Student: How does a small protein fit a site where aromatic rings, acids and bases lie side by side? It has to cover greasy surface while satisfying charged groups that would otherwise face water. The target here is RNA 2',3'-cyclic phosphodiesterase from Bacillaceae, and the design is a 69-residue minibinder.

Target sequence: MRLFITINMSSQVKEEIVNLMPNIKLKFQGGRWVPKENMHITMLYLGEVPDEKLGSVDKAMFEAIKGIDPFELWVEGIGAFPNTKKPNILWAGVQGELKFLIKLYRQLLKEVQNEGLPYDAKPHFKPHLTLARKISTIANDDDIFLKTSSWRVDSLELYQSIFINGGVKYKRLLSKKF

Starting binder: MDRYLVLESLDDDDEPVDDMQYELADLPELASFFPHMAPVFAEALALRARGVREGRFSVDGRRYEFRFF

Structure prediction before any mutation:
Amino acid sequence: MRLFITINMSSQVKEEIVNLMPNIKLKFQGGRWVPKENMHITMLYLGEVPDEKLGSVDKAMFEAIKGIDPFELWVEGIGAFPNTKKPNILWAGVQGELKFLIKLYRQLLKEVQNEGLPYDAKPHFKPHLTLARKISTIANDDDIFLKTSSWRVDSLELYQSIFINGGVKYKRLLSKKF
Amino acid sequence: MDRYLVLESLDDDDEPVDDMQYELADLPELASFFPHMAPVFAEALALRARGVREGRFSVDGRRYEFRFF
């Protein structure tokens, strides 16, 4: 199974981003824009995980949330990989009580490693919300404003990526509330 | 001169589920800390050495789209 772990994100915040999307799209050419239902903030991508290892994933997530209280985040600002001058991947930044998000990430990474689970390593944890892929800059340099309401982060979510009816769907397998 | 490697983690349908950026100078240290990523970085760098600066590859059943910048 293709698995990834996220934090929860409110439907209201996703809708706020969708409502701002038309103005954001005016600044870019092309791209595959992420639909509302697929918006997520990835903690770890595990990749292909054998079904018999789901218990190890469950255990890692259970241990990772220990000592974590709910915290507040919001989405703010636009960035790109590799950078805004040569954009390929467009993303929105994450702000708020980031020290708790980083603590949760470090605990999750430790427990995933302890269970011998696969994951894609990152040089620095850079929490972000992907808006679009395969984009290019248009000539207009006007500033882009993106800022959402805050939401309460209180769970880790395990998703399976599934291809159905010519599209990608995310199936939630586990939720660990804290 | 290239400075960055951008990777996208792909599902079974080649849809990106995660995206990552690496500075090329950091790859040896990252491979040391995360040995399971060493074959991934080695494959991307081998493709670059042959003049392939973007595309897709698989390593150990993990699938990626890559681009150098």
């Amino acid at each position: 199974m293709r698995l990834f772990i996220t934090i929860n994100m409110s439907s209201q915040v996703k809708e706020e981003i969708v409502n701002l999307m038309p103005n954001i799209k005016l600044k870019f050419q092309g791209g595959r824009w992420v639909p509302k239902e697929n918006m997520h903030i990835t903690m770890l991508y595990l990749g292909e995980v054998p079904d018999e290892k789901l218990g190890s994933v469950d255990k890692a997530m259970f241990e990772a949330i220990k000592g974590i209280d709910p915290f507040e985040l919001w989405v703010e600002g636009i960035g790109a990989f590799p950078n805004t001058k040569k954009p390929n991947i467009l993303w929105a930044g994450v702000q708020g009580e980031l020290k708790f998000l980083i603590k949760l990430y470090r605990q999750l990474l430790k427990e995933v490693q302890n269970e011998g689970l696969p994951y894609d390593a990152k040089p620095h944890f850079k929490p972000h919300l992907t808006l679009a892929r395969k984009i290019s800059t248009i000539a207009n340099d006007d500033d882009i404003f993106l800022k959402t309401s805050s939401w309460r982060v209180d769970s880790l979510e395990l998703y399976q990526s599934i291809f159905i009816n010519g599209g990608v769907k995310y199936k939630r397998l586990l939720s660990k509330k804290f | 001169m290239d400075r960055y490697l951008v990777l996208e983690s792909l599902d079974d349908d080649d849809e990106p589920v995660d995206d990552m950026q690496y500075e090329l100078a950091d790859l040896p240290e990252l491979a040391s800390f995360f040995p399971h990523m060493a074959p991934v970085f080695a494959e991307a760098l081998a493709l670059r050495a042959r003049g392939v600066r973007e595309g897709r590859f698989s390593v150990d059943g993990r699938r990626y789209e890559f681009r150098f910048f």

Tutor: We can approach that by comparing each candidate with the best design so far. Both the structures and the changes in binding are computed, not measured.

Student: What does F34Y, in a binder loop, do?

Tutor: It is predicted to be helpful, and it is carried forward. The starting binder cannot be placed reliably on the target, whereas this candidate can, with Y34 resting against the target's A121. Tyrosine keeps the ring and adds a hydroxyl, so a polar tip may suit this spot, though there are no earlier contacts to compare.

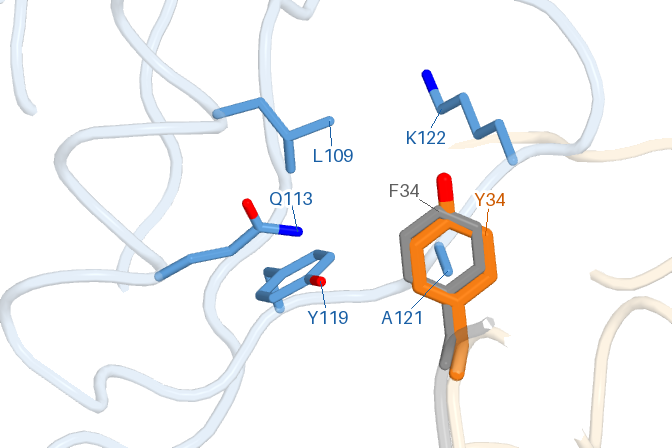
Binder replacement F34Y, with the old side chain gray, the new one orange, and target residues including Y119 and A121 blue. Only one of the repeated predictions is pictured each time, with dashes for its possible hydrogen bonds; the description keeps to bonds found in a majority of the models.

Student: What about D18L, in the binder's second strand?

Tutor: That is predicted to be harmful, so D18 stays. The aspartate lies against the target's T42 and Y45 and forms a salt bridge with its K122. With leucine, the binder's placement becomes uncertain. Leucine has a similar branched shape but no charge, which suggests that pairing with the lysine matters.

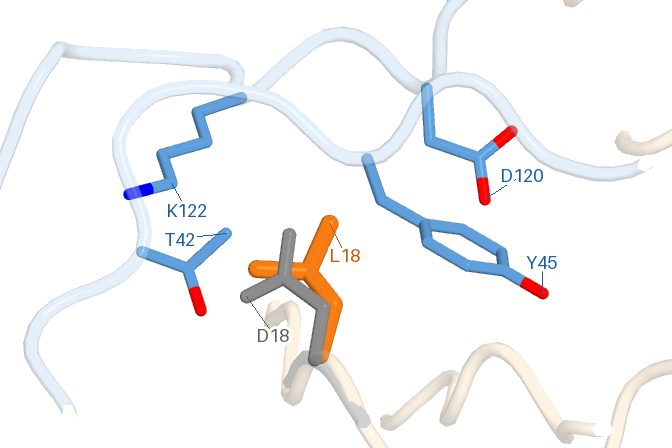
Binder replacement D18L with target residues T42, Y45, D120 and K122.

Student: And S9D, in the first strand?

Tutor: The prediction is harmful, and serine is retained. The binder's S9 touches the target's Y45 and hydrogen-bonds to its D120, while the aspartate candidate has no dependable pose. A likely reason is that the replacement puts one negative charge beside another.

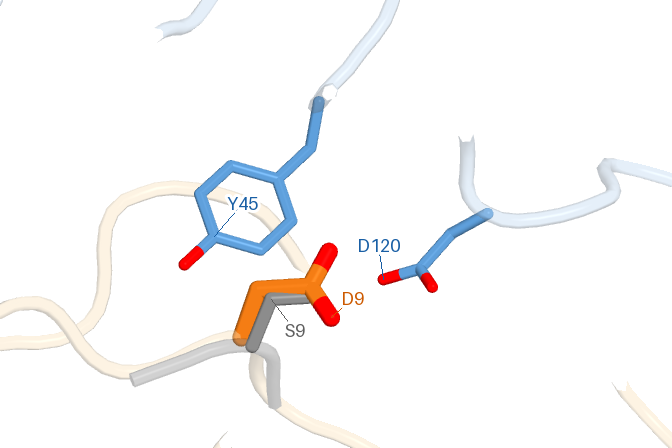
Binder replacement S9D with target residues Y45 and D120.

Student: How does E65A, in the fourth strand, fare?

Tutor: It is predicted to be harmless, with no real gain, so it is not adopted. The binder's E65 forms a salt bridge with the target's K134, and alanine makes no consistent contact. That charge pair seems dispensable, perhaps because water satisfies both partners nearly as well.

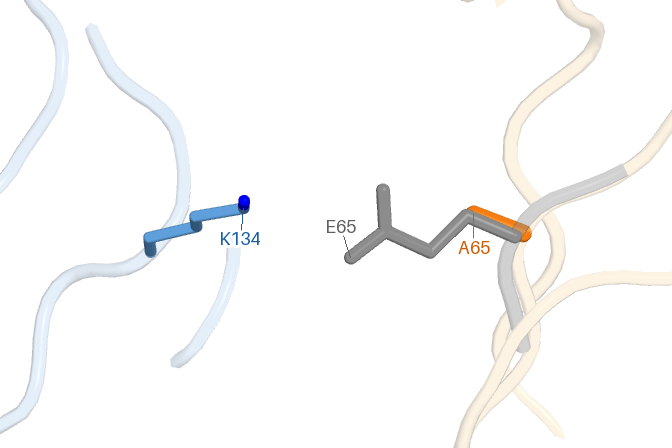
Binder replacement E65A with target residue K134.

Student: What happens with Q21W, in the second strand?

Tutor: Predicted binding hardly moves, making it harmless, and Q21 stays. Glutamine lies against the target's F81 and P82 and hydrogen-bonds to the P82 backbone. Tryptophan keeps F81 but trades P82 for the target's H128. Elsewhere, binder R67 gains a hydrogen bond to target N88, while binder D19 loses its contact with F81 and its hydrogen bond to H128. The large ring appears to exchange interactions without a net benefit.

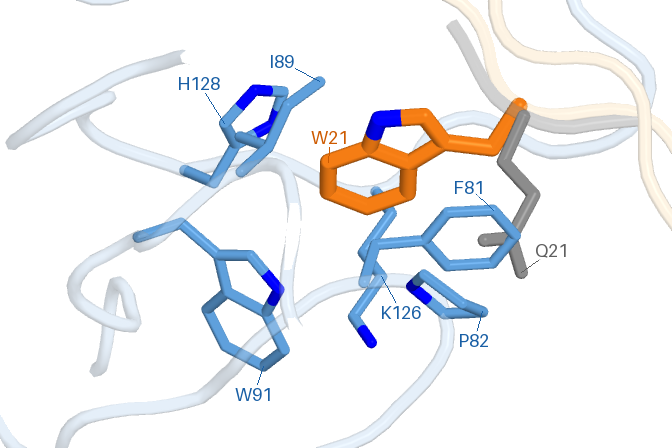
Binder replacement Q21W with target residues including F81, P82 and H128.

Student: Back in the loop, what does Y34E do?

Tutor: It comes out as harmless in the prediction, level with the best design so far, which keeps Y34. Like tyrosine, glutamate touches the target's A121, and it adds packing and a hydrogen bond with the target's Y119. A ring therefore seems unnecessary. Both residues have a polar end that phenylalanine lacks, which may be what counts.

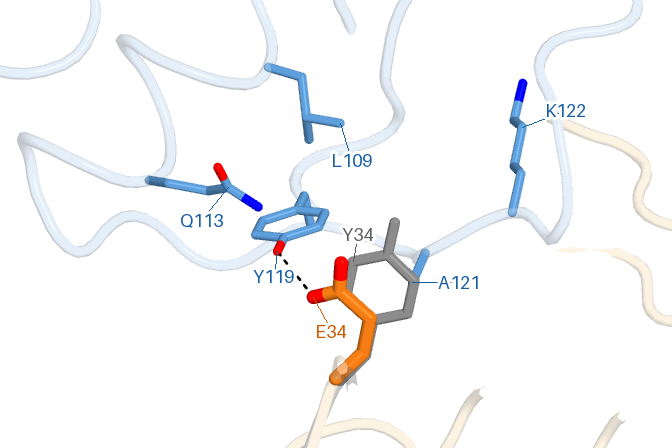
Binder replacement Y34E with target residues including Y119, A121 and K122.

Student: Suppose E8D in the first strand comes together with Q21L in the second?

Tutor: The pair is predicted to be harmless but no better, and neither is kept. The binder's E8 touches target I89 and forms a salt bridge with target R133; the shorter aspartate retains only the bridge. L21 still covers the target's F81 and P82 but gives up the hydrogen bond to the backbone. Neither lost contact looks essential, although the two replacements could be offsetting each other.

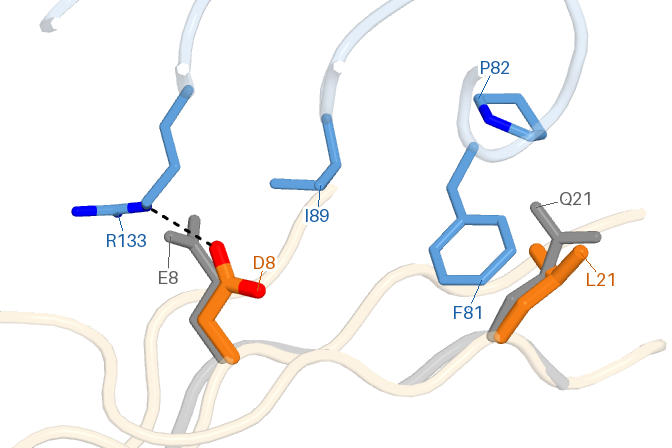
Binder replacements E8D and Q21L with target residues F81, P82, I89 and R133.

Student: What about V17L, in the second strand?

Tutor: This is predicted to be harmless, with little difference either way, so valine remains. V17 nestles among the target's F4, Y45 and Y170, while its backbone hydrogen-bonds to the target's H40 and T42. Leucine preserves all of that and also reaches target S161. Binder R67 gains a hydrogen bond to target N88, but binder D11 and E15 lose their packing against target S161 and V168, respectively. The aromatic cluster seems to accept an extra carbon without rewarding it.

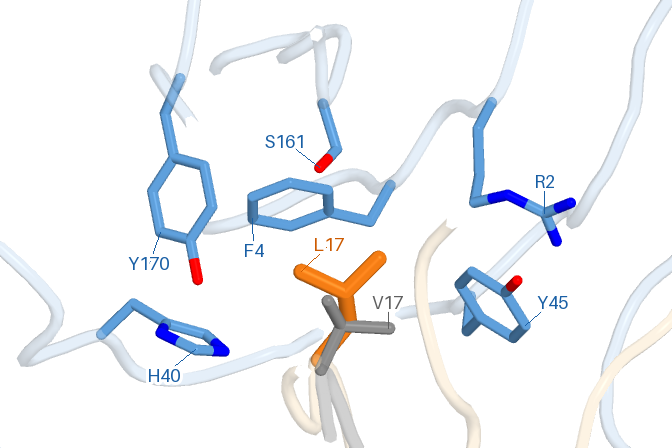
Binder replacement V17L with target residues including F4, Y45, S161 and Y170.

Student: And V17D combined with F69R, at the end of the fourth strand?

Tutor: Together they are predicted to be very harmful, and both are dropped. V17 had occupied that aromatic cluster and F69 had rested on the target's P82 and N88; now the binder has no reliable placement. Burying a carboxylate among rings is a plausible cause, since it must shed water to fit there. The loss of phenylalanine could also contribute, and this candidate cannot separate the two.

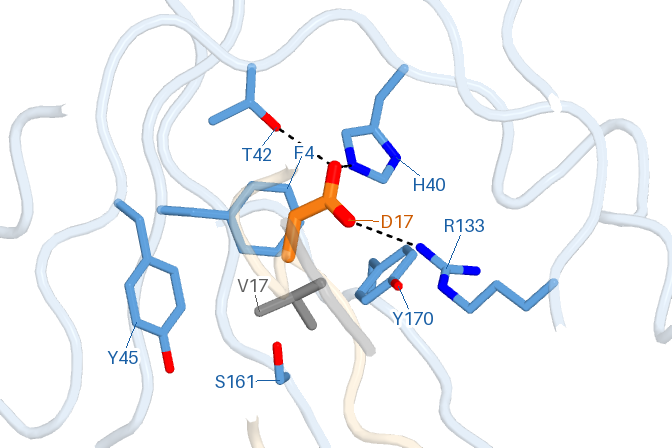
Binder replacement V17D with target residues including F4, H40, T42, Y45 and Y170.

Student: What comes of M20N in the second strand with H36I in the second helix?

Tutor: That combination is predicted to be very helpful, and it becomes the best design so far. The binder's M20 lay against target D120 and K122, whereas N20 hydrogen-bonds to K122. The binder's H36 touched target Y119 and hydrogen-bonded to its backbone, whereas I36 packs against both P118 and Y119. An amide may suit the charged patch, and a branched hydrocarbon the two rings, but neither replacement can take the credit alone.

Contacts also shift elsewhere. Binder D13 gains a hydrogen bond to the backbone of target F163, and binder G61 pairs backbone to backbone with target E48. On the other hand, binder D18 comes close to the like-charged D120, binder V6 leaves target F81, and binder R62 loses its salt bridge to D120 and its hydrogen bond to the backbone of target L46. The gain may reflect this wider adjustment.

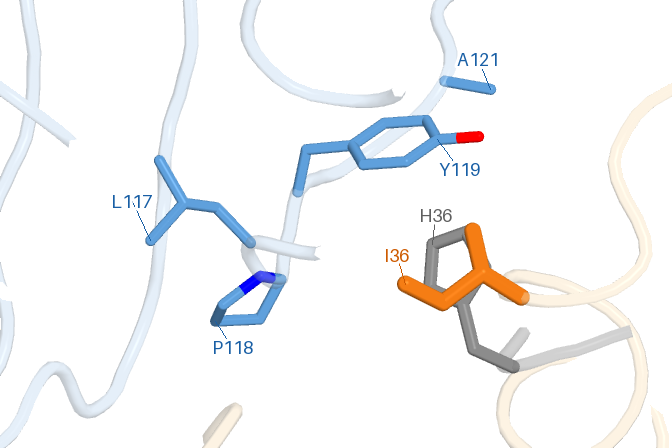
Binder replacement H36I with target residues L117, P118, Y119 and A121.

Student: Returning to the first strand, how does S9A do?

Tutor: It is predicted to be harmless, an even trade, and S9 stays. Alanine keeps the contact with target Y45 but cannot hydrogen-bond to target D120. Meanwhile binder D19 shifts its packing from target F81 to H128. Serine's hydrogen bond thus looks optional, so the trouble with S9D more likely comes from added charge or bulk.

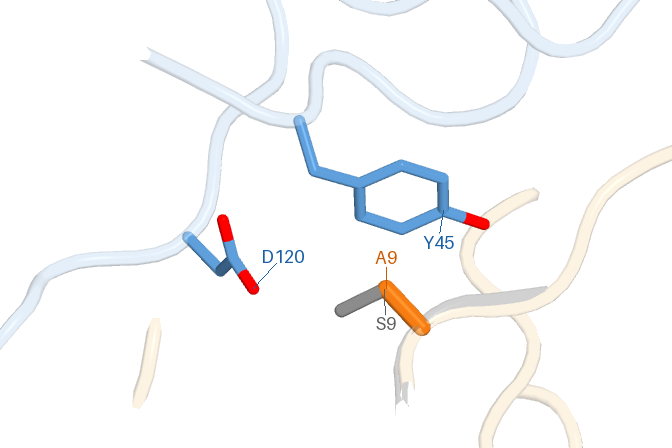
Binder replacement S9A with target residues Y45 and D120.

Student: What does R63E, in the fourth strand, do?

Tutor: It is very harmful in the prediction, so arginine is retained. The binder's R63 lies along target R2, and its backbone hydrogen-bonds to target Y45. With glutamate, no trustworthy pose emerges. The contacts do not explain this well, since charge alone would favor glutamate beside an arginine.

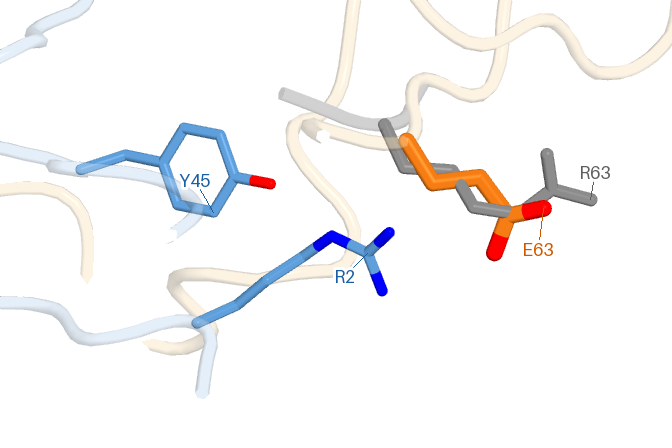
Binder replacement R63E, laid onto the earlier design's pose, with target residues R2 and Y45.

Student: And next door on that strand, Y64M?

Tutor: Harmless is the prediction, with no advantage, so Y64 stays. Tyrosine touches the target's Y45 and D120 and hydrogen-bonds to D120, while methionine keeps only the packing against D120. Binder N20 gains packing against target K122 and P123, as does binder Y34 against target Y119. Binder D18 moves away from D120, but binder D13 loses its hydrogen bond to target F163, and binder D19 its contact with target F81. These shifts may roughly cancel.

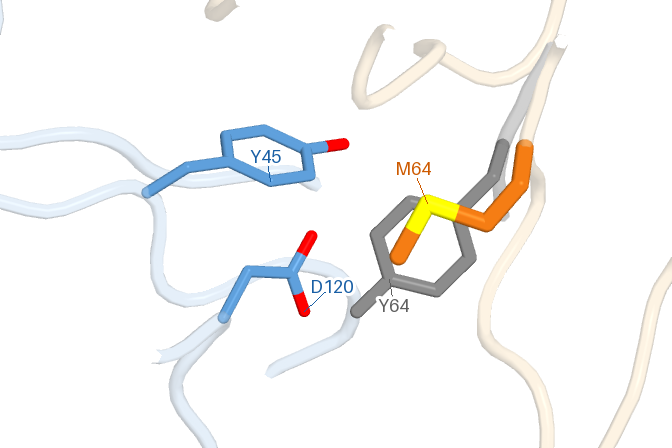
Binder replacement Y64M with target residues Y45 and D120.

Student: What about D13Y, in the loop between the first two strands?

Tutor: It is predicted to be very helpful and is carried forward. Aspartate touched only the target's F163, hydrogen-bonding to its backbone. Tyrosine keeps such a bond and spreads across the target's S161, I162, F163 and V168. The ring probably gains by covering a largely nonpolar stretch of strand that a small, charged side chain covers poorly.

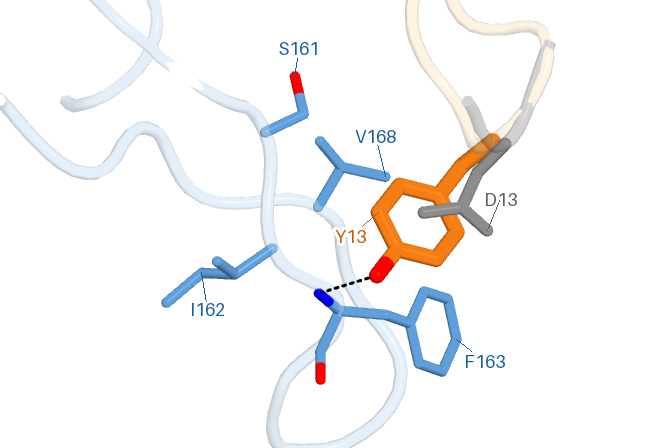
Binder replacement D13Y with target residues S161, I162, F163 and V168.

Student: How does N20Q, in the second strand, compare?

Tutor: It is predicted to be harmless, leaving things much as they are, and N20 is kept. Asparagine hydrogen-bonds to the target's K122, while the longer glutamine leans against it instead. That particular hydrogen bond appears not to be required.

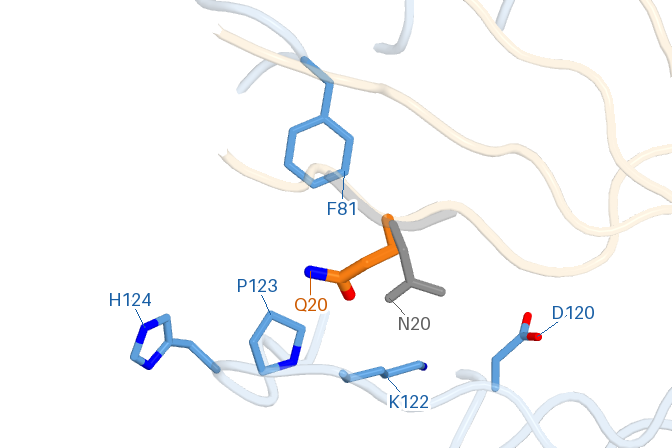
Binder replacement N20Q with target residues including D120, K122 and P123.

Student: Which design comes out best overall?

Tutor: The one carrying D13Y, M20N, F34Y and H36I. It is predicted to bind far better than the start, and its interface is modelled with confidence.

Final binder: MDRYLVLESLDDYDEPVDDNQYELADLPELASFYPIMAPVFAEALALRARGVREGRFSVDGRRYEFRFF

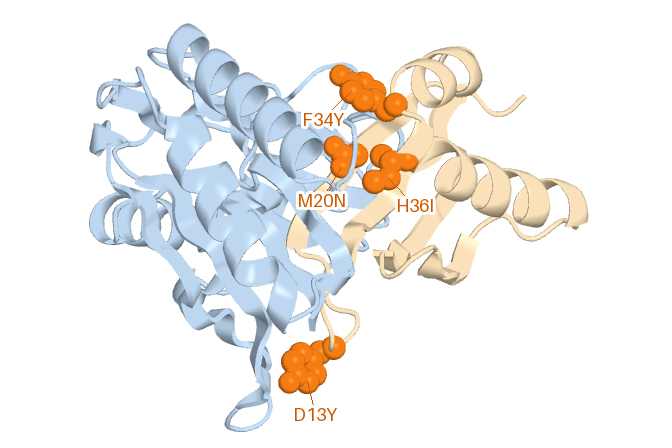
The whole final complex, with the target pale blue, the binder pale orange, and side chains that differ from the start as orange spheres.

Student: So what does this target want from a binder?

Tutor: The predictions favor a second strand that matches the site's mixed chemistry. In the binder, that means valine or leucine at 17 against target F4, Y45 and Y170, and aspartate at 18 paired with target K122. Binder E8 and D19 both pair with target R133, though the need for those charges is untested. Beyond that strand, the predictions favor tyrosine at binder position 13 over the patch around target F163, arginine at 63, and tyrosine or glutamate at 34. They also favor an amide at 20 together with isoleucine at 36, the latter against target P118 and Y119.

Binder positions 21, 64 and 65 tolerate the replacements tried, and position 9 accepts serine or alanine. The changes to avoid, by these predictions, are aspartate at 9 beside target D120, leucine at 18, glutamate at 63, and charged residues at 17 and 69 together.